Q: The target is an ArnR1-like winged helix-turn-helix domain-containing protein from Nitrososphaerota.

Target sequence: MKYRSRADICTEILKIADRGTSKTKIMYGAYLSFTQLREYLKLLLDNGMLSFDEKTMQYRTTETGHNFIKMYERIDQMFDRKQQTGSEKG

Starting minibinder sequence: HMTPKDKREQAIAKGKMLVVLEKLKYRVQKDWNVPIMLGYVEQLRKISKELKDSEERRKAKFILNQIEKGIKAGNVSLVLVLVLYLIIMARPDN

This is the structural model for those sequences.
Amino acid sequence: MKYRSRADICTEILKIADRGTSKTKIMYGAYLSFTQLREYLKLLLDNGMLSFDEKTMQYRTTETGHNFIKMYERIDQMFDRKQQTGSEKG
Amino acid sequence: HMTPKDKREQAIAKGKMLVVLEKLKYRVQKDWNVPIMLGYVEQLRKISKELKDSEERRKAKFILNQIEKGIKAGNVSLVLVLVLYLIIMARPDN
Repeated sequence: MKYRSRADICTEILKIADRGTSKTKIMYGAYLSFTQLREYLKLLLDNGMLSFDEKTMQYRTTETGHNFIKMYERIDQMFDRKQQTGSEKG
Repeated sequence: HMTPKDKREQAIAKGKMLVVLEKLKYRVQKDWNVPIMLGYVEQLRKISKELKDSEERRKAKFILNQIEKGIKAGNVSLVLVLVLYLIIMARPDN
């Protein structure tokens, strides 16, 4: 649909990889081009939010990645509520 | 909306933010030091005012306030993911 922020995309990937998944499932599940897939996997691996197992060829969300999902959902709620409160109550 | 000049200025601000964010991330992960980390938060606040995208500027301000509270509360895991959020936001697109 519309524009997704980089944090939106990262969170989607981390949710898909919750219990381990393939590169292909990430690409299609998060609606990524091949270039985006490569860039986001690097970003998440470099920051310790995702891990890669060479034996199974699977990507799995780390504890840091799960904490990021939880934080992102809380921030998204708080930020949206502040904006809505200012508009709707008016 | 952002002009080409605004987009360039925003990219410059994001680059400045990334330099400081990586220093802050190191402190969070390896060498927790409240005065130094709060100093980095203040640097990030000043740089964030140079962001031209109003939504990103407002989000950065909000997240930096949460980082400061987390640093003062000693909440390492929360501060780490909040710093990572800003790193993700500030990283340039390819």

A: All structures and binding outcomes here are predicted from models of the complex, not measured.

Q: The first round makes the edit F62->W in the binder's third helix. What happens?

A: The variant is expected to be a stronger binder, and it becomes the parent, the design on which further edits are made. Phenylalanine rests against the target's M78, while tryptophan also reaches I75 and F79. Its broader ring probably buries more of this hydrophobic patch.

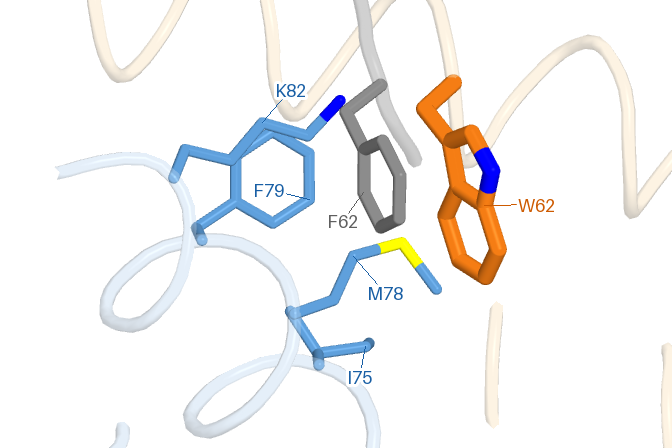
F62->W, with the old side chain in gray, the new one in orange, and target residues I75, M78, F79 and K82 in blue. Only one of the repeated predictions is pictured each time, with dashes for its possible hydrogen bonds; the text counts only contacts that most of the models share.

Q: What does L84->W do in the binder's fourth helix?

A: A much weaker binder is expected, so the parent stays. Leucine lies against the target's N47 and M49. Tryptophan keeps both, adds F68 and forms a hydrogen bond to N47. Those gains don't explain the loss, though the ring may be too bulky to sit comfortably here.

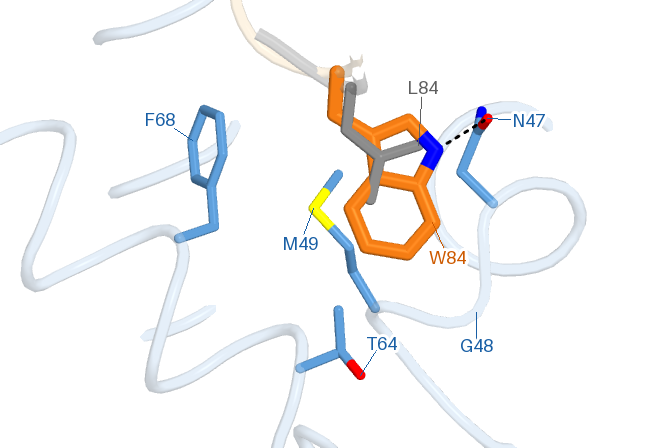
L84->W beside target residues N47, M49, T64 and F68.

Q: How does W62->R fare in the binder's third helix?

A: It is expected to be a weaker binder, and W62 is kept. Arginine holds on to the target's M78 but loses I75 and F79. A flexible, charged side chain seems a poor substitute for a broad ring on this nonpolar surface.

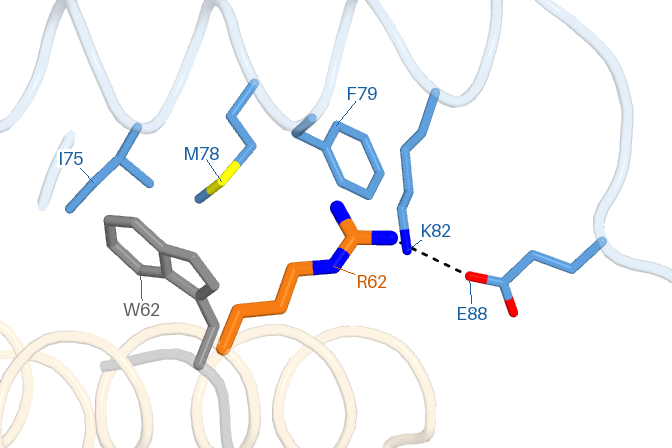
W62->R with target residues I75, M78, F79, K82 and E88.

Q: The next round pairs R58->Y in the binder's third helix with V81->L in its fourth. What is the result?

A: The pair is expected to make a weaker binder and is dropped. Position 58 still touches the target's F79, and position 81 still meets N67, F68 and M71. Elsewhere, binder Y85 gains target M71, while binder I63 loses target I75. The packing may have shifted unfavorably, but neither edit can be singled out.

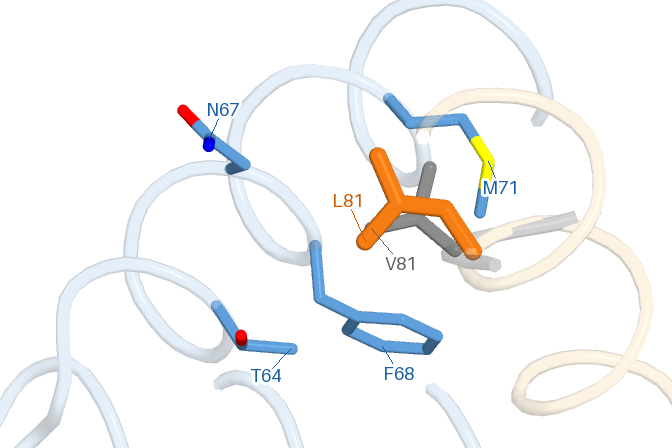
V81->L among target residues T64, N67, F68 and M71.

Q: What about L82->W in the binder's fourth helix?

A: This is expected to be a far weaker binder, so leucine remains. Either side chain touches the target's M71, but with tryptophan present, binder Y85 loses its contact with target Y72. The added bulk finds no new partner and may disturb the packing nearby.

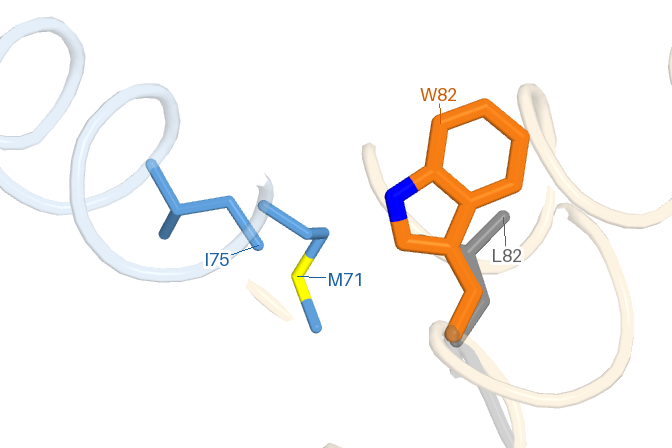
L82->W near target residues M71 and I75.

Q: And L84->S, on the same helix?

A: The prediction is a much weaker binder, and the parent is unchanged. Serine makes a hydrogen bond to the target's N47 but gives up leucine's packing against N47 and M49. A hydroxyl must shed water to enter an interface, and the new bond probably fails to make up for that cost and the lost nonpolar contact.

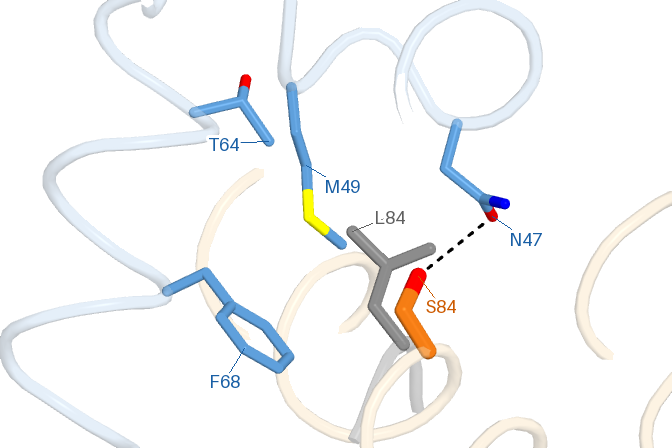
L84->S with target residues N47, M49, T64 and F68.

Q: Farther along that helix, what comes of I88->W?

A: It too is expected to be a far weaker binder and is set aside. Isoleucine nestles among the target's R6, A7, C10, M49 and F68. Tryptophan loses A7 and extends to L43 and L44. In such an enclosed spot, a large rigid ring likely crowds its neighbors.

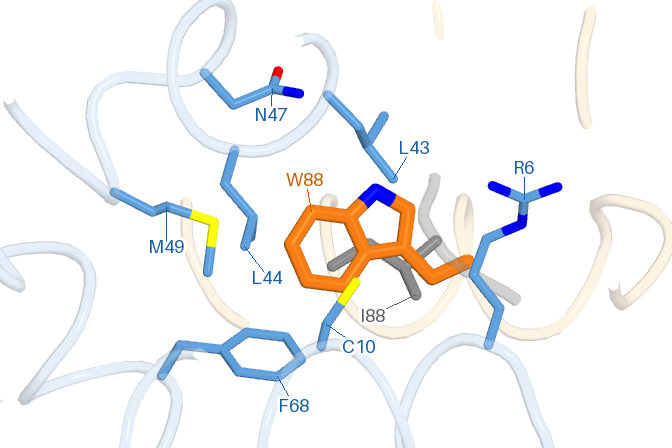
I88->W amid target residues including R6, C10, L43, L44, M49 and F68.

Q: Another round combines I88->V with R91->T, in the binder loop after the fourth helix. How does it compare?

A: A stronger binder is expected, and both edits pass into the new parent. Valine keeps the target's R6, A7, C10 and F68 while letting go of M49. Binder R91 touches target R6 and L43, placing its positive charge near that of R6. Threonine loses L43, stays against R6 and gains a backbone hydrogen bond to it. Relief of charge repulsion is a plausible reason, but neither edit is tested alone, so the credit belongs to the pair.

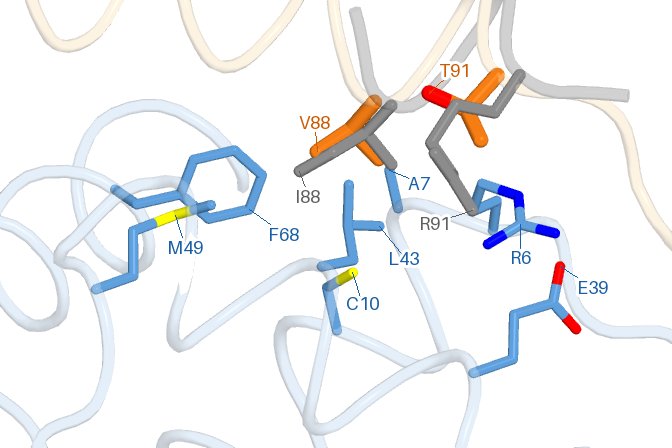
I88->V and R91->T with target residues including R6, A7, C10, L43, M49 and F68.

Q: What follows from E55->R in the binder's third helix?

A: This variant is expected to be a stronger binder and takes over as parent. Glutamate touches and hydrogen-bonds to the target's Q83, but sits near the negative charge of target D80. Arginine gives up Q83 and forms a salt bridge with D80. Turning repulsion into attraction appears to be worth more than the lost hydrogen bond.

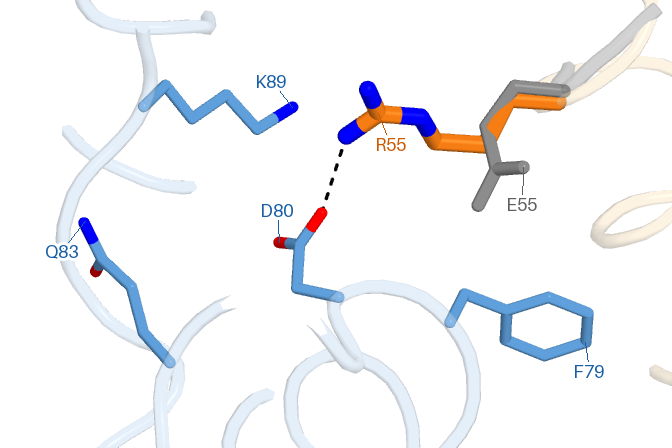
E55->R near target residues F79, D80, Q83 and K89.

Q: Suppose the binder takes W62->L and L84->H together?

A: Then it is expected to be a much weaker binder, and neither edit is kept. In the current parent, W62 spans the target's R74, I75, M78 and F79, of which leucine retains only M78 and F79. Histidine at 84 stays against target N47 and hydrogen-bonds to its backbone, but loses M49. Binder K59 also loses target I75, while binder T91 gains target L43. Both edited sites surrender hydrophobic contact, so either or both could be responsible.

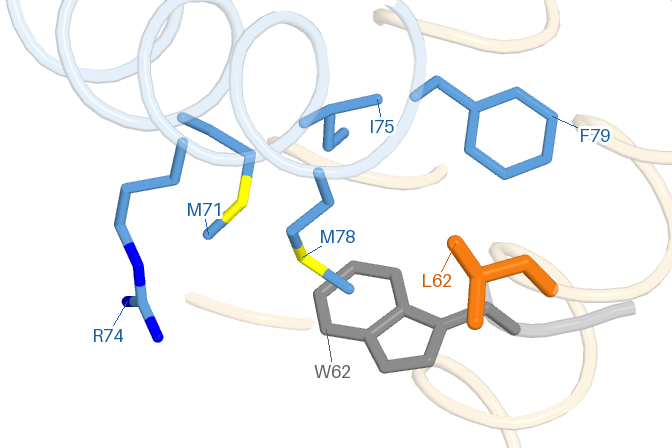
W62->L beside target residues M71, R74, I75, M78 and F79.

Q: What is the effect of P92->I in the binder's end loop?

A: Predicted binding is about the same, and the parent keeps proline. P92 has a backbone hydrogen bond to the target's R6, whereas isoleucine makes no lasting contact with the target. That bond seems to contribute little by itself.

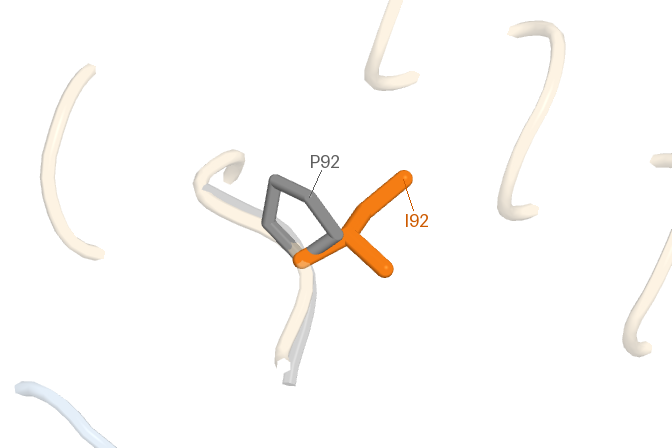
P92->I, with no target residue close enough to be drawn.

Q: Back on the binder's fourth helix, how does L84->A do?

A: It is expected to be neither a stronger nor a weaker binder, so L84 stays. Alanine keeps the target's M49 and loses N47, while binder V88 picks up target L43. Serine is similarly small, yet it is polar, loses M49 and fares far worse. This suggests that nonpolar contact matters more here than leucine's full length.

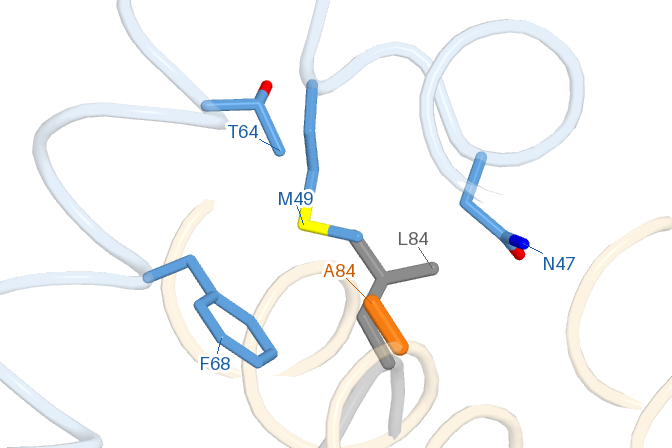
L84->A with target residues N47, M49, T64 and F68.

Q: And P92->W in the binder's loop?

A: The expectation is a binder of similar strength, which leaves the parent in place. Tryptophan trades the backbone hydrogen bond for packing against the target's R6, E39, Y40 and L43, while binder T91 stops packing against R6. The gains and losses may cancel, or this position near the chain's end may simply matter little.

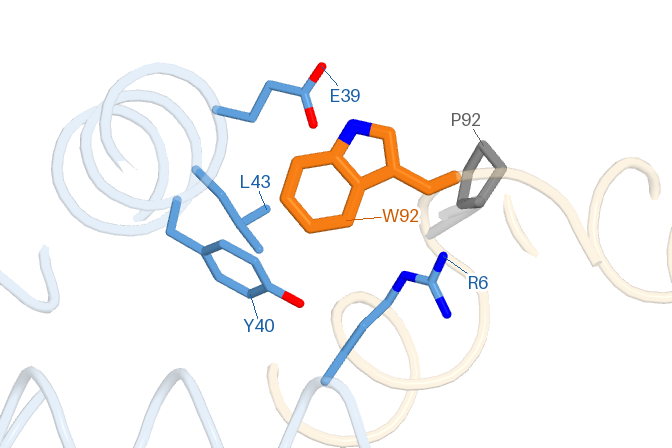
P92->W against target residues R6, E39, Y40 and L43.

Q: What happens with K59->I and W62->D, both in the binder's third helix?

A: Together they are expected to give a weaker binder and are not carried forward. Isoleucine touches the target's I75 and F79, just as lysine does. Aspartate keeps only F79, losing R74, I75 and M78. A short, charged side chain on a hydrophobic patch is a plausible cause, although this round cannot separate the two edits.

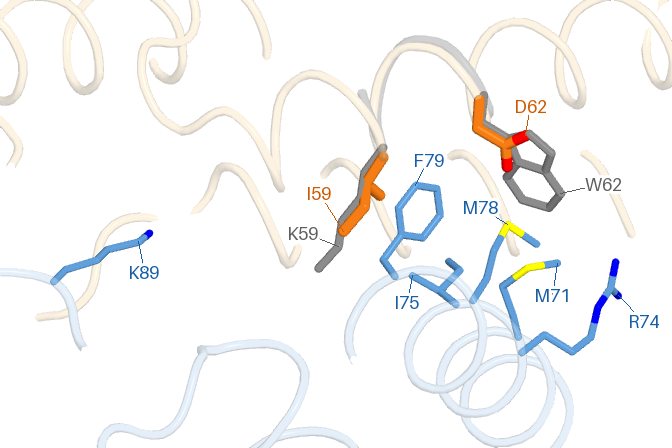
W62->D and K59->I with target residues M71, R74, I75, M78, F79 and K89.

Q: How does the binder respond to W62->V alone?

A: A weaker binder is predicted, so tryptophan remains. Valine touches the target's M78 and F79 but misses R74 and I75, and binder K59 loses I75 as well. A new contact between binder N94 and target E39 apparently does not compensate. Being hydrophobic seems insufficient at position 62 without the breadth to cover the patch.

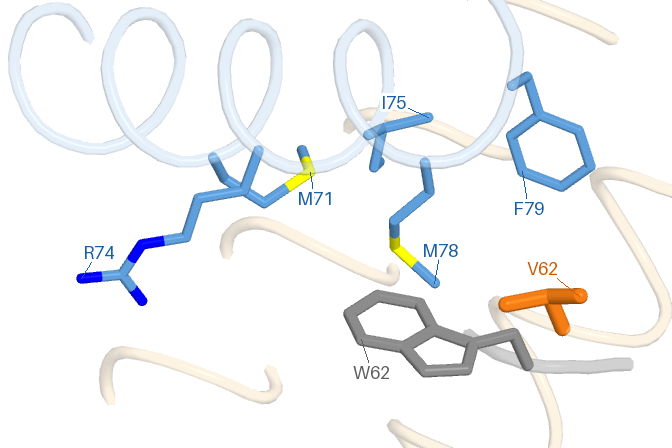
W62->V near target residues M71, R74, I75, M78 and F79.

Q: What does Y85->L do in the binder's fourth helix?

A: It is expected to make a weaker binder, and tyrosine is retained. Y85 lies against the target's A7, F68, Y72 and I75. Leucine keeps F68 and Y72 and gains M71, but loses A7 and I75. The longer aromatic side chain probably does more to bridge these separate stretches of the target.

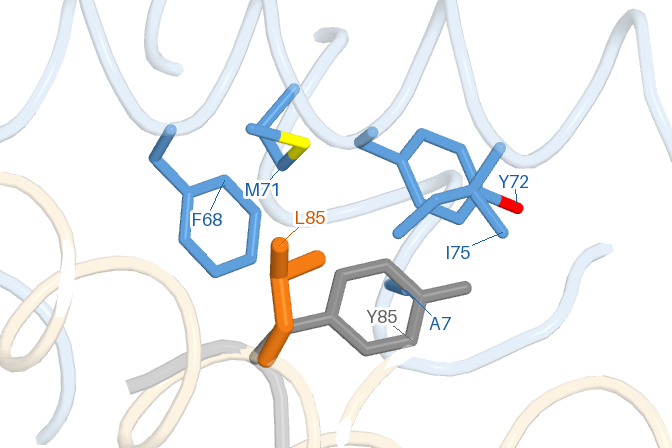
Y85->L among target residues A7, F68, M71, Y72 and I75.

Q: What about K59->F in the binder's third helix with L84->F in its fourth?

A: That combination is expected to be a much weaker binder, and the parent stands. Position 59 keeps the target's I75 and F79, while position 84 adds L43, L44 and F68 to N47 and M49. Binder Y85 gains target M71 and hydrogen bonds to the backbones of F68 and Y72. However, the binder's W62, I63 and V88 lose the target's R74, I75 and F68, respectively. Crowding at 84 would fit the result for L84->W, but K59->F may contribute too.

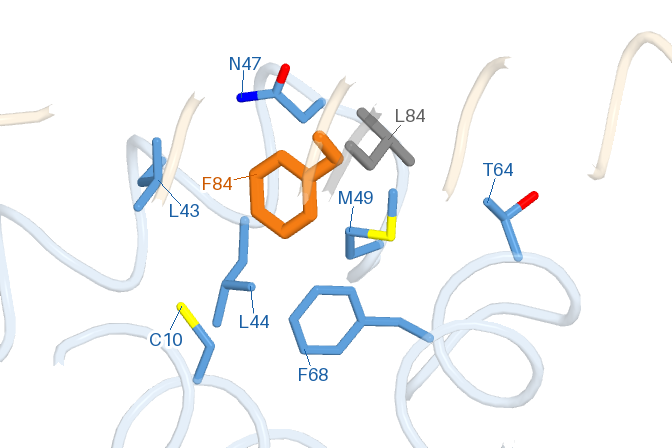
L84->F with target residues including L43, L44, N47, M49 and F68.

Q: Which design is best overall?

A: It is the one carrying E55->R, F62->W, I88->V and R91->T, which is expected to be a much stronger binder than the start. Its interface is modelled with confidence.

Its sequence is: HMTPKDKREQAIAKGKMLVVLEKLKYRVQKDWNVPIMLGYVEQLRKISKELKDSRERRKAKWILNQIEKGIKAGNVSLVLVLVLYLIVMATPDN

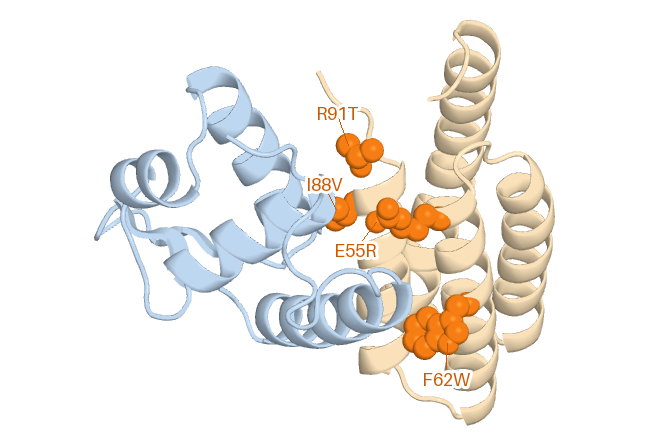
The whole final complex, with the target in pale blue, the binder in pale orange and the side chains that differ from the start as orange spheres.

Q: So what does this target want from a binder?

A: The predictions favor closely fitted hydrophobic packing, flanked by complementary charges. On the binder's third helix, that means a broad aromatic residue at 62, with tryptophan the best of those tried, covering the target's R74, I75, M78 and F79. Binder R58, K59 and I63 share this patch, and a positive residue at 55 pairs with target D80.

On the fourth helix, they favor tyrosine over leucine at 85, with modest aliphatic residues around it. Binder V81 and L82 meet target M71, leucine or alanine at 84 meets target M49, and V88 sits among target R6, A7, C10 and F68. In the loop, the favored design faces target R6 with a neutral T91, introduced together with V88, and a salt bridge from D93. Position 92 tolerates quite different side chains.

The predictions argue against tryptophan at binder positions 82, 84 and 88, a polar residue at 84, and small or charged residues at 62. Like charges near the target's D80, and probably R6, are also best avoided. Extra contacts or hydrogen bonds alone do not make a stronger predicted binder when the side chain's size or polarity is ill suited to its site.